The target is a DUF1877 domain-containing protein from Actinomycetes.

Target sequence: MSMNGEYLRVSPAELARAVEDPDWAFEYVQEVMETDGINDVAPSDARQLTTHKAWHAIAFLLERAAVPVDIVHGEQTFTSEDWGYGPAKYLDPDQVKLAAEALAQLPFDGLIRDVDSGQLTAAQVYPLHWDEADALEWVRGWFDPLAPFFGAAAQVGEAMLLWLD

Starting binder sequence: DRREYWRRLRRAALESEDAFRRVKRRILYDLGRAAAEVFERLYDHRDEIDEDEWVDLLLLLLEDDDAREAFERAR

The predicted pose of the binder on its target:
């Protein structure tokens, strides 16, 4: 079963609406995905980002770096509804700024300096295919877009919705 | 009509990987994880099963817990 890490940039007004009406937020996510999924855009221009199945490895690495916000799962709840593999959460604009600052200081090469794929297997990191060649380079491919994505959101004072699906 | 509903979702999911994820997310939200897992498993075998058989099997697995358990074990 695949579990994908997903992000949507939202304005403060959109966040307030999402908190008030989480079903609206779900429908809005579907609408953005339809648009962005058709057009391949740079991370800094995108409204939505996926880390695909790399989310758990990214969380493992960021936890080791003691990043001050949970960039993978989010911080605040706003819905009791399960968006797939748990309810969606959010980061407020100040938390998005902290995330963007942290990501700008943490290139992937630094995150994996003392890490090999055997450590991911030992920690039971999903999806547990870490013995394959180039497993960490596959994670890099999903990780690298996060910095420009969060940077663009922080620049304009946006919040972030996060979920697994 | 339930069959047409699932035919539409299957056809939509076949358009691209992004379309598959959108369809799966819709199923997860509307119907829950069990339905999404059945859909994904059958989608993975889409070249082995024609559409009418695919829909018949999906509907069986969604409504018959014993059949679903047997399908999951056999896989």
């Amino acid at each position: 079963m695949s579990m994908n890490g997903e992000y949507l940039r939202v304005s403060p007004a959109e966040l307030a609406r999402a908190v008030e009406d989480p079903d609206w937020a779900f429908e809005y996510v579907q609408e953005v995905m339809e648009t962005d999924g058709i057009n391949d855009v740079a991370p800094s221009d995108a409204r939505q980002l996926t880390t695909h199945k790399a989310w758990h490895a990214i969380a493992f690495l960021l936890e080791r770096a003691a990043v001050p916000v949970d960039i993978v799962h989010g911080e605040q709840t706003f819905t009791s509804e399960d968006w797939g593999y748990g309810p969606a959460k959010y980061l407020d604009p100040d938390q998005v700024k902290l995330a963007a600052e942290a990501l700008a200081q943490l290139p992937f090469d630094g995150l994996i300096r003392d890490v090999d794929s055997g450590q991911l297997t030992a920690a039971q990191v999903y999806p547990l295919h870490w013995d394959e060649a180039d497993a960490l380079e596959w994670v890099r491919g999903w990780f690298d877009p996060l910095a420009p994505f969060f940077g663009a959101a922080a620049q304009v004072g946006e919040a972030m919705l996060l979920w697994l699906d | 009509d339930r069959r047409e509903y699932w035919r539409r979702l299957r056809r939509a999911a076949l358009e691209s990987e992004d379309a598959f994820r959108r369809v799966k997310r819709r199923i997860l939200y509307d119907l829950g994880r069990a339905a999404a897992e059945v859909f994904e498993r059958l989608y993975d075998h889409r070249d082995e099963i024609d559409e009418d058989e695919w829909v018949d099997l999906l509907l069986l697995l969604l409504e018959d817990d014993d059949a679903r358990e047997a399908f999951e074990r056999a896989r």

All structures here are computed, and every binding outcome is inferred from them rather than measured.

## Design 1

With Asp18→Ser + Tyr29→His, affinity for the target will probably increase greatly. Both sit in binder helix 2. Asp18 only grazes the target's Gly37, whereas Ser18 hydrogen-bonds to the Met33 backbone. His29 keeps tyrosine's packing on the target's Phe26 but loses Asp23 and Trp83. Removing a negative charge beside an acidic target loop may help, though neither substitution is tested alone. This design becomes the incumbent.

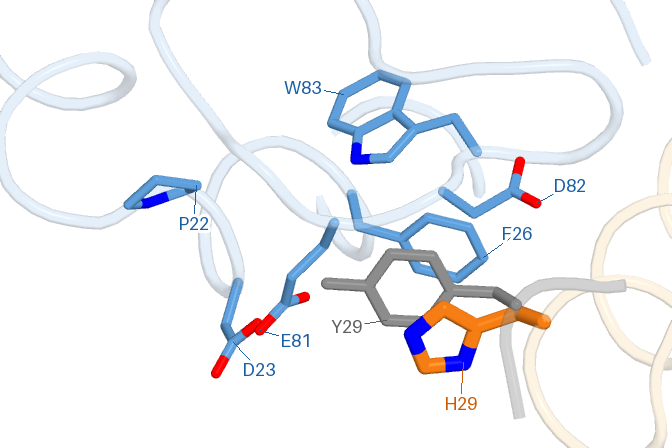
Tyr29→His near the target's Asp23, Phe26 and Trp83, with the old side chain gray, the new one orange and target residues blue. The close-ups each come from a single predicted structure, whose polar contacts are dashed; a bond that most other predictions lack is treated as absent in the text.

## Design 2

The predicted outcome of Arg21→Tyr + Arg22→His + His29→Ser is a large loss of binding. In the incumbent, these helix 2 residues supply a salt bridge to the target's Glu6 and packing on Met33, Glu34 and Phe26. No reliable pose emerges, perhaps because two positive charges and a ring leave together.

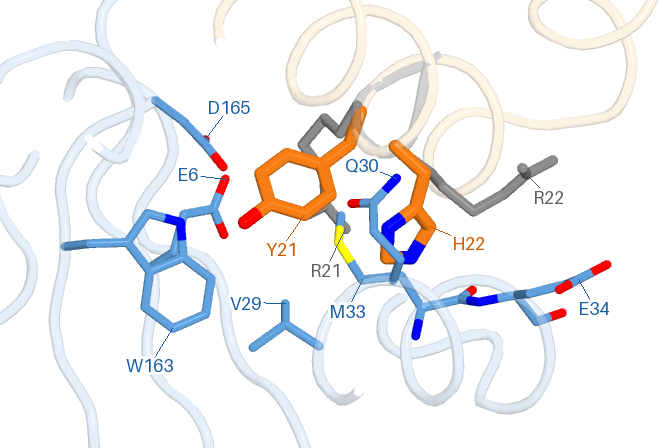
Arg21→Tyr + Arg22→His, overlaid on the incumbent's pose, near the target's Glu6, Met33 and Glu34.

## Design 3

Predicted effect on affinity, Arg26→Gln + Leu28→Ala + Glu40→Asp: beneficial. Gln26 trades a salt bridge with the target's Glu27 for packing on Phe26 and a hydrogen bond to Gln30. Ala28 lies against the target's Asp82 and Gly84, giving up Tyr85 and Asp165. In helix 3, Asp40 packs on the target's Met1 and hydrogen-bonds to Tyr85 and the Ser2 backbone. Shorter side chains may let both helices sit closer. All three carry forward.

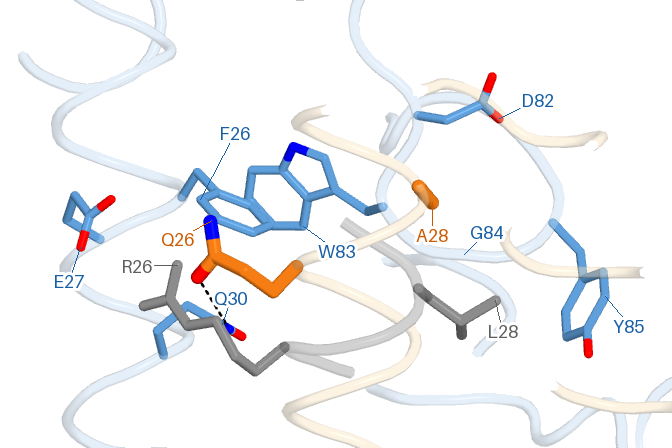
Leu28→Ala + Arg26→Gln near the target's Phe26, Gln30, Asp82 and Gly84.

## Design 4

In the event of Arg33→Leu + Asp40→Pro, affinity will probably fall sharply. The incumbent's Arg33 packs on the target's Tyr85, and Asp40 hydrogen-bonds to it. Proline cannot replace that side-chain bond and may distort helix 3. The model finds no convincing complex.

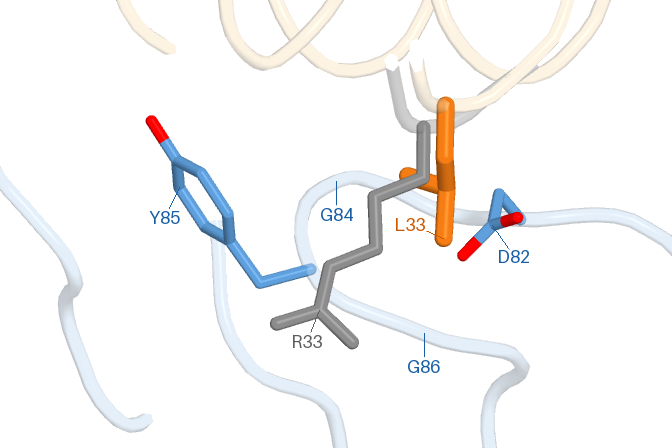
Arg33→Leu, superposed on the incumbent's pose, near the target's Asp82 and Tyr85.

## Design 5

The expected outcome of Arg41→Phe + Arg75→Val is much weaker binding, with no dependable pose. Arg41 in helix 3 packs on the target's Met1, which the terminal Arg75 merely brushes. Such sparse contacts do not explain the loss, though shedding positive charge against an acidic target may contribute.

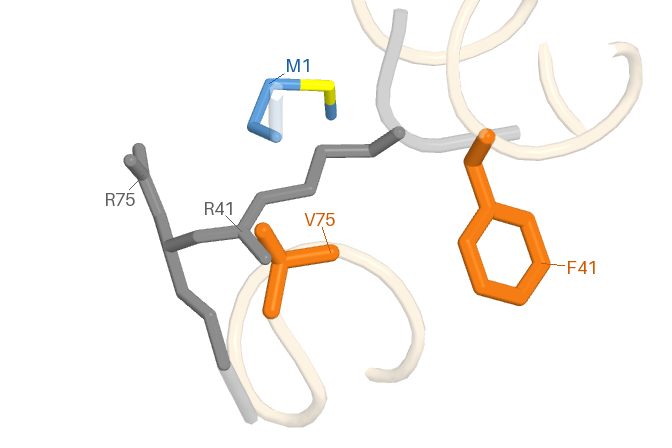
Arg41→Phe + Arg75→Val beside the target's Met1.

## Design 6

Predicted effect on affinity, Arg21→Leu + Gly32→Arg + Asp40→Val: strongly detrimental. The incumbent's Arg21 hydrogen-bonds to the target's Asn4, Thr50 and His52 and pairs with Glu6. Hydrophobic side chains cannot reproduce these bonds or those of Asp40. Gly32, near the target's Asp82, may also give the binder's loop needed flexibility. The placement is unresolved.

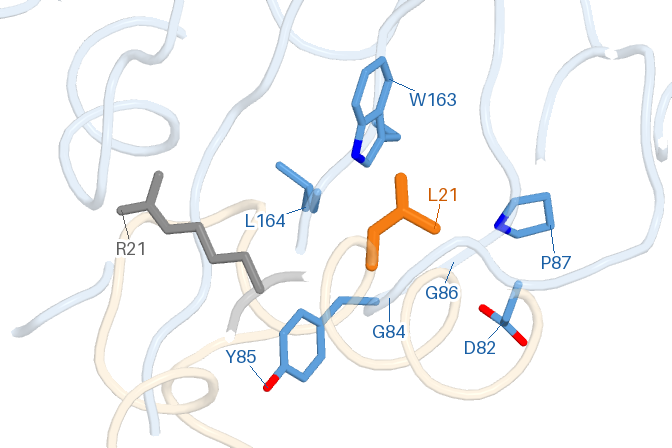
Arg21→Leu, laid onto the incumbent's pose, with the target's Gly84, Tyr85 and Trp163.

## Design 7

With Glu17→Ile + Ser18→Gln + Arg41→Lys, affinity will probably drop steeply. Glu17 hardly meets the target, but the incumbent's Ser18 hydrogen-bonds to the target's Glu34, Thr35 and Asp36. Glutamine may be too long for that loop, while Lys41 conserves charge. Without a credible pose, the cause stays open.

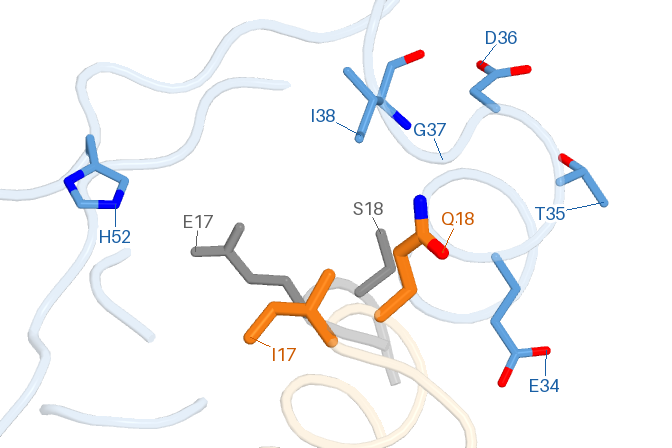
Ser18→Gln + Glu17→Ile beside the target's Glu34, Thr35 and Asp36.

## Design 8

The modelled outcome of Arg21→Glu + Gln26→Leu + Arg41→Gly is a major loss of binding, and docking is uncertain. Glu21 puts a negative charge where arginine pairs with the target's Glu6, suggesting repulsion. Leu26 cannot hydrogen-bond to the target's Gln30, and Gly41 has no side chain to pack on Met1.

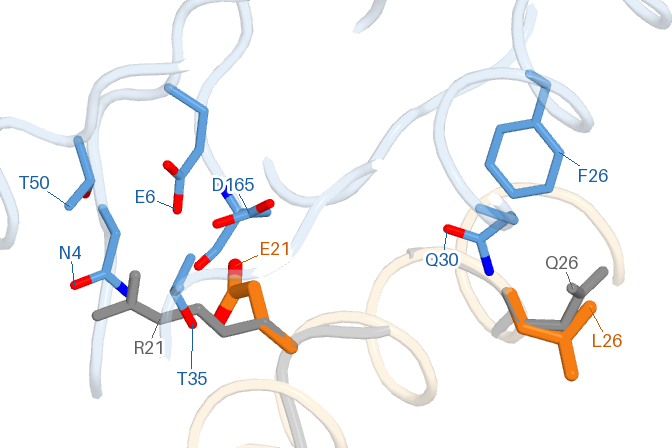
Arg21→Glu + Gln26→Leu, overlaid on the incumbent's pose, near the target's Glu6, Phe26 and Gln30.

## Design 9

Expected effect on affinity, Ser16→Tyr + Gln26→Val + Asp40→Glu: severely detrimental. The incumbent's loop residue Ser16 hydrogen-bonds to the target's Asp36, where tyrosine may be too bulky, and valine lacks the amide that Gln26 offers Gln30. Glu40 is present in design 1, so it seems a less likely cause. No pose is trustworthy.

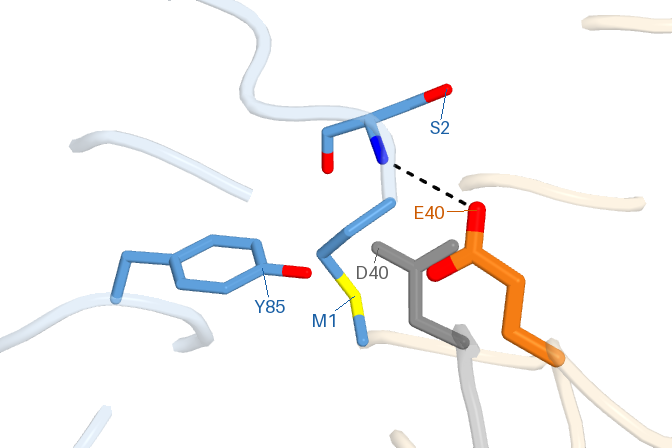
Asp40→Glu near the target's Met1, Ser2 and Tyr85.

## Design 10

In the event of Arg25→His + Asp40→Gln, affinity will probably decrease greatly. Arg25, in helix 2, packs among the target's Phe26, Val29, Trp83 and Trp163, hydrogen-bonds to Gln30 and forms a salt bridge with Asp165. Histidine likely lacks the reach and charge for this, and Gln40 removes a charge near the target's N-terminus. The complex is poorly defined.

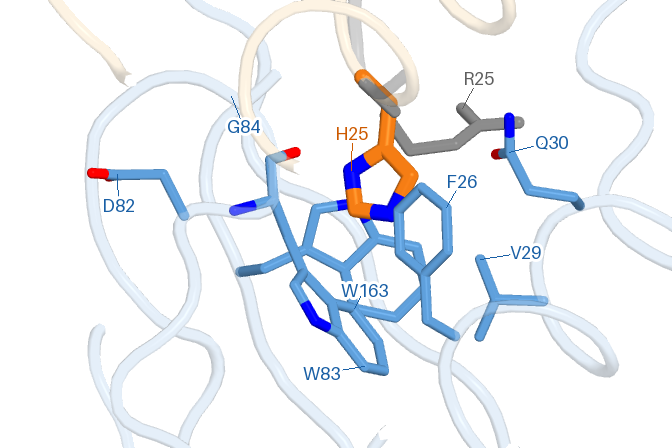
Arg25→His, superposed on the incumbent's pose, among the target's Phe26, Trp83 and Trp163.

## Design 11

The predicted outcome of Arg25→Thr + Arg75→Gln is far weaker binding, without a settled pose. Since Arg75 scarcely contacts the target, position 25 is the likelier cause. Short, neutral threonine could neither span the target's aromatic pocket nor form a salt bridge with Asp165.

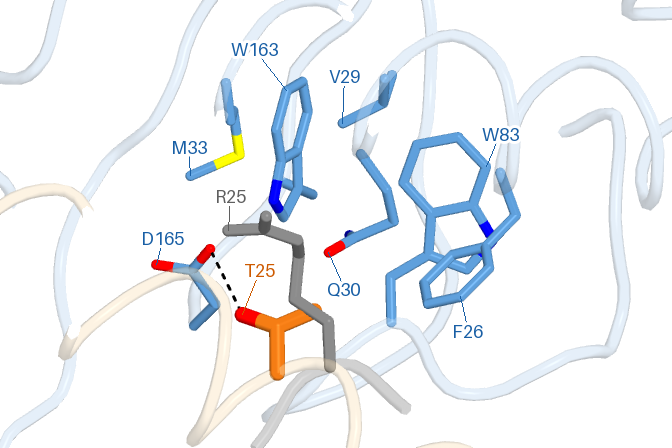
Arg25→Thr near the target's Phe26, Trp163 and Asp165.

## Design 12

Predicted effect on affinity, His29→Leu + Glu37→Trp: highly detrimental. The incumbent's His29 packs on the target's Phe26 and Glu81 and shares a backbone hydrogen bond with Asp82. Leucine lacks its flat, polar ring, and tryptophan may crowd the target's Met1 and Tyr85, where Glu37 of helix 3 rests. No clear binding mode appears.

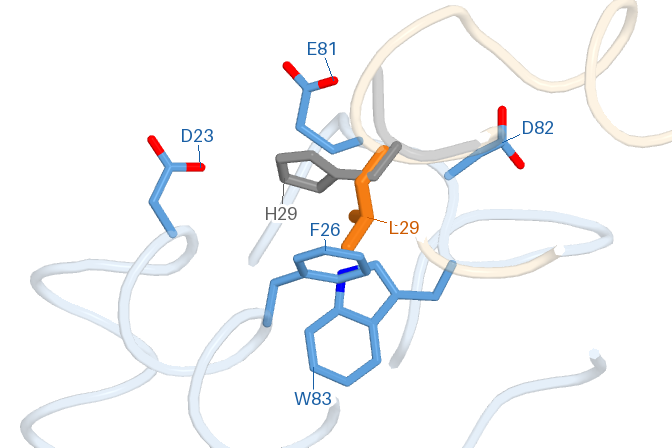
His29→Leu, laid onto the incumbent's pose, near the target's Phe26, Glu81 and Asp82.

## Design 13

With Arg21→Asn + Lys24→Ala + Arg25→Asn, affinity will probably fall a long way. Helix 2 loses three positive charges, including the partners of the target's Glu6 and Asp165, along with Lys24's hydrogen bonds to the Ser2 and Asp165 backbones. Asparagine is probably too short to stand in for either arginine. The binder is not reliably placed.

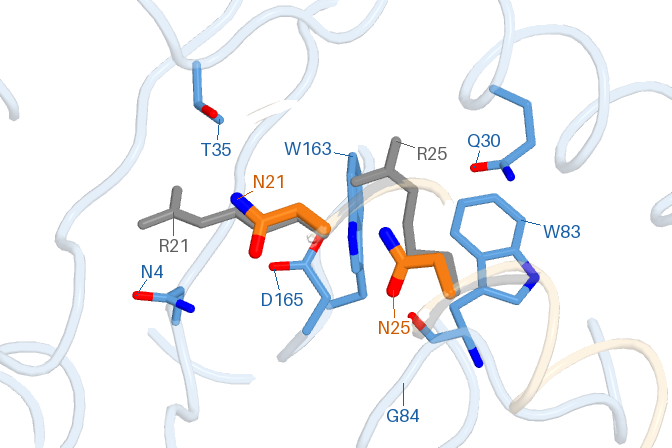
Arg25→Asn + Arg21→Asn, overlaid on the incumbent's pose, near the target's Asn4, Gln30 and Asp165.

## Design 14

The predicted outcome of Tyr5→Arg + Lys24→Leu + Val38→Ile is a gain in binding. Leu24 packs on the target's Tyr85, and the binder's Arg21 takes over lysine's hydrogen bonds to the Ser2 and Asp165 backbones, releasing Asn4 and Glu6. This plausibly adds hydrophobic contact while keeping those backbones satisfied. Binder positions 5 and 38 make no steady target contact before or after, though indirect effects are possible. All three enter the incumbent.

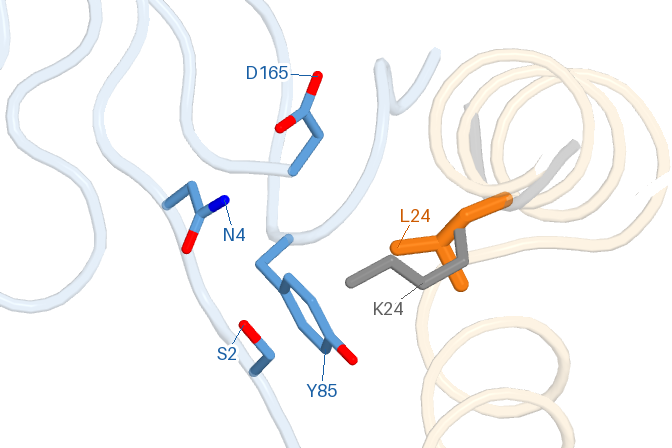
Lys24→Leu near the target's Ser2, Tyr85 and Asp165.

## Design 15

Expected effect on affinity, Leu24→Met + Glu37→Leu + Asp40→His: strongly detrimental. All three positions touch the target's Tyr85 in the incumbent, and the latter two also touch Met1. Methionine is a mild change, so losing two carboxylates near the target's N-terminus may matter more. The prediction yields no firm pose.

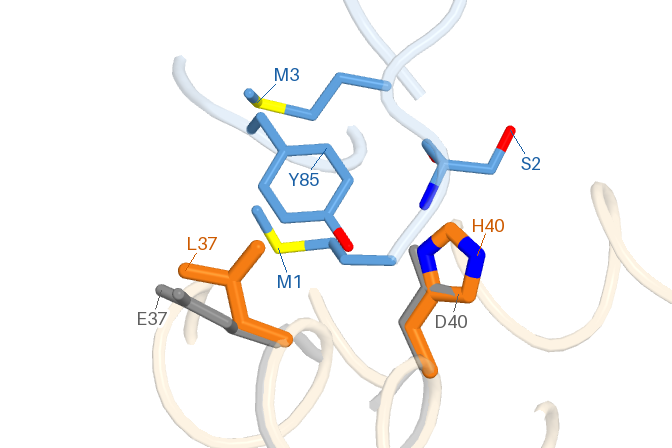
Asp40→His + Glu37→Leu, superposed on the incumbent's pose, near the target's Met1, Ser2 and Tyr85.

## Design 16

In the event of His29→Phe + Asp44→Trp, affinity will probably decrease markedly. In this incumbent, His29 hydrogen-bonds to the target's Asp23, as the starting tyrosine does, and Asp44 in helix 3 bonds to the Met1 backbone. The new rings likely preserve neither bond, and the arrangement of the complex is uncertain.

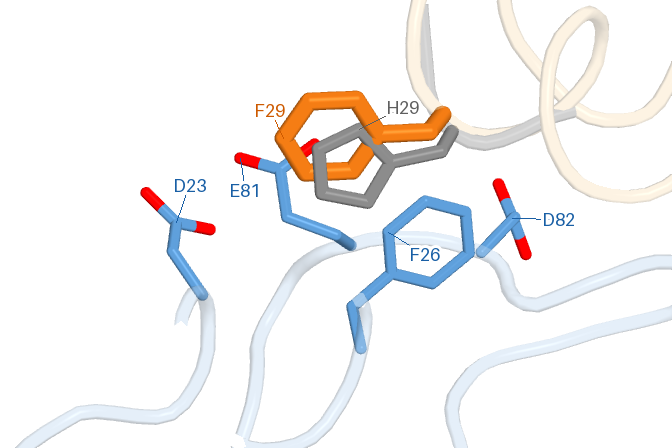
His29→Phe, laid onto the incumbent's pose, near the target's Asp23 and Phe26.

## What the predictions favor

Design 14 is the best overall, with a confidently modelled interface and far stronger predicted binding than the start.

Final binder sequence: DRRERWRRLRRAALESESAFRRVLRQIAHDLGRAAAEIFDRLYDHRDEIDEDEWVDLLLLLLEDDDAREAFERAR

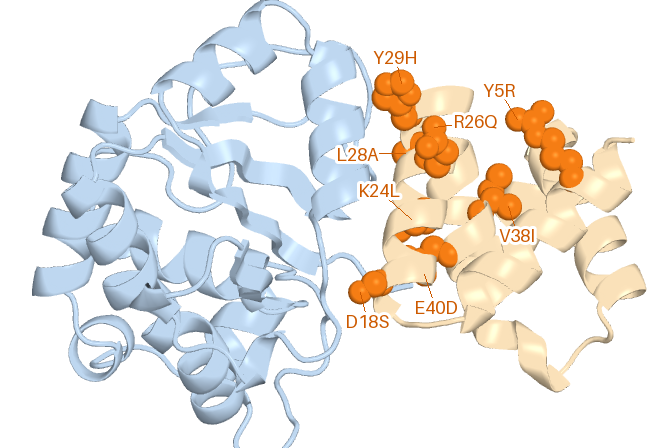
The final complex, with the target pale blue, the binder pale orange and side chains that differ from the start as orange spheres.

The predictions favor long, positive side chains on helix 2: Arg25 among the target's Phe26, Trp83 and Trp163, paired with Asp165, and Arg21 bonding to Ser2 and the Asp165 backbone. Around them, the binder does best with hydrophobic Leu24 on Tyr85, polar Gln26 at Gln30, small Ala28 against Gly84, and a polar ring, His29, by Asp23 and Phe26. Ser18 is retained, although its earlier loop contacts are not evident in the final interface.

On helix 3, they favor Arg33 against the target's Tyr85 and the acidic Glu37, Asp40 and Asp44 around its N-terminus.

They disfavor shortening or neutralizing Arg21 and Arg25, putting nonpolar residues at binder positions 26 and 29, and replacing the helix 3 carboxylates with hydrophobic or bulky groups. Because every design combines substitutions, these preferences remain inferences.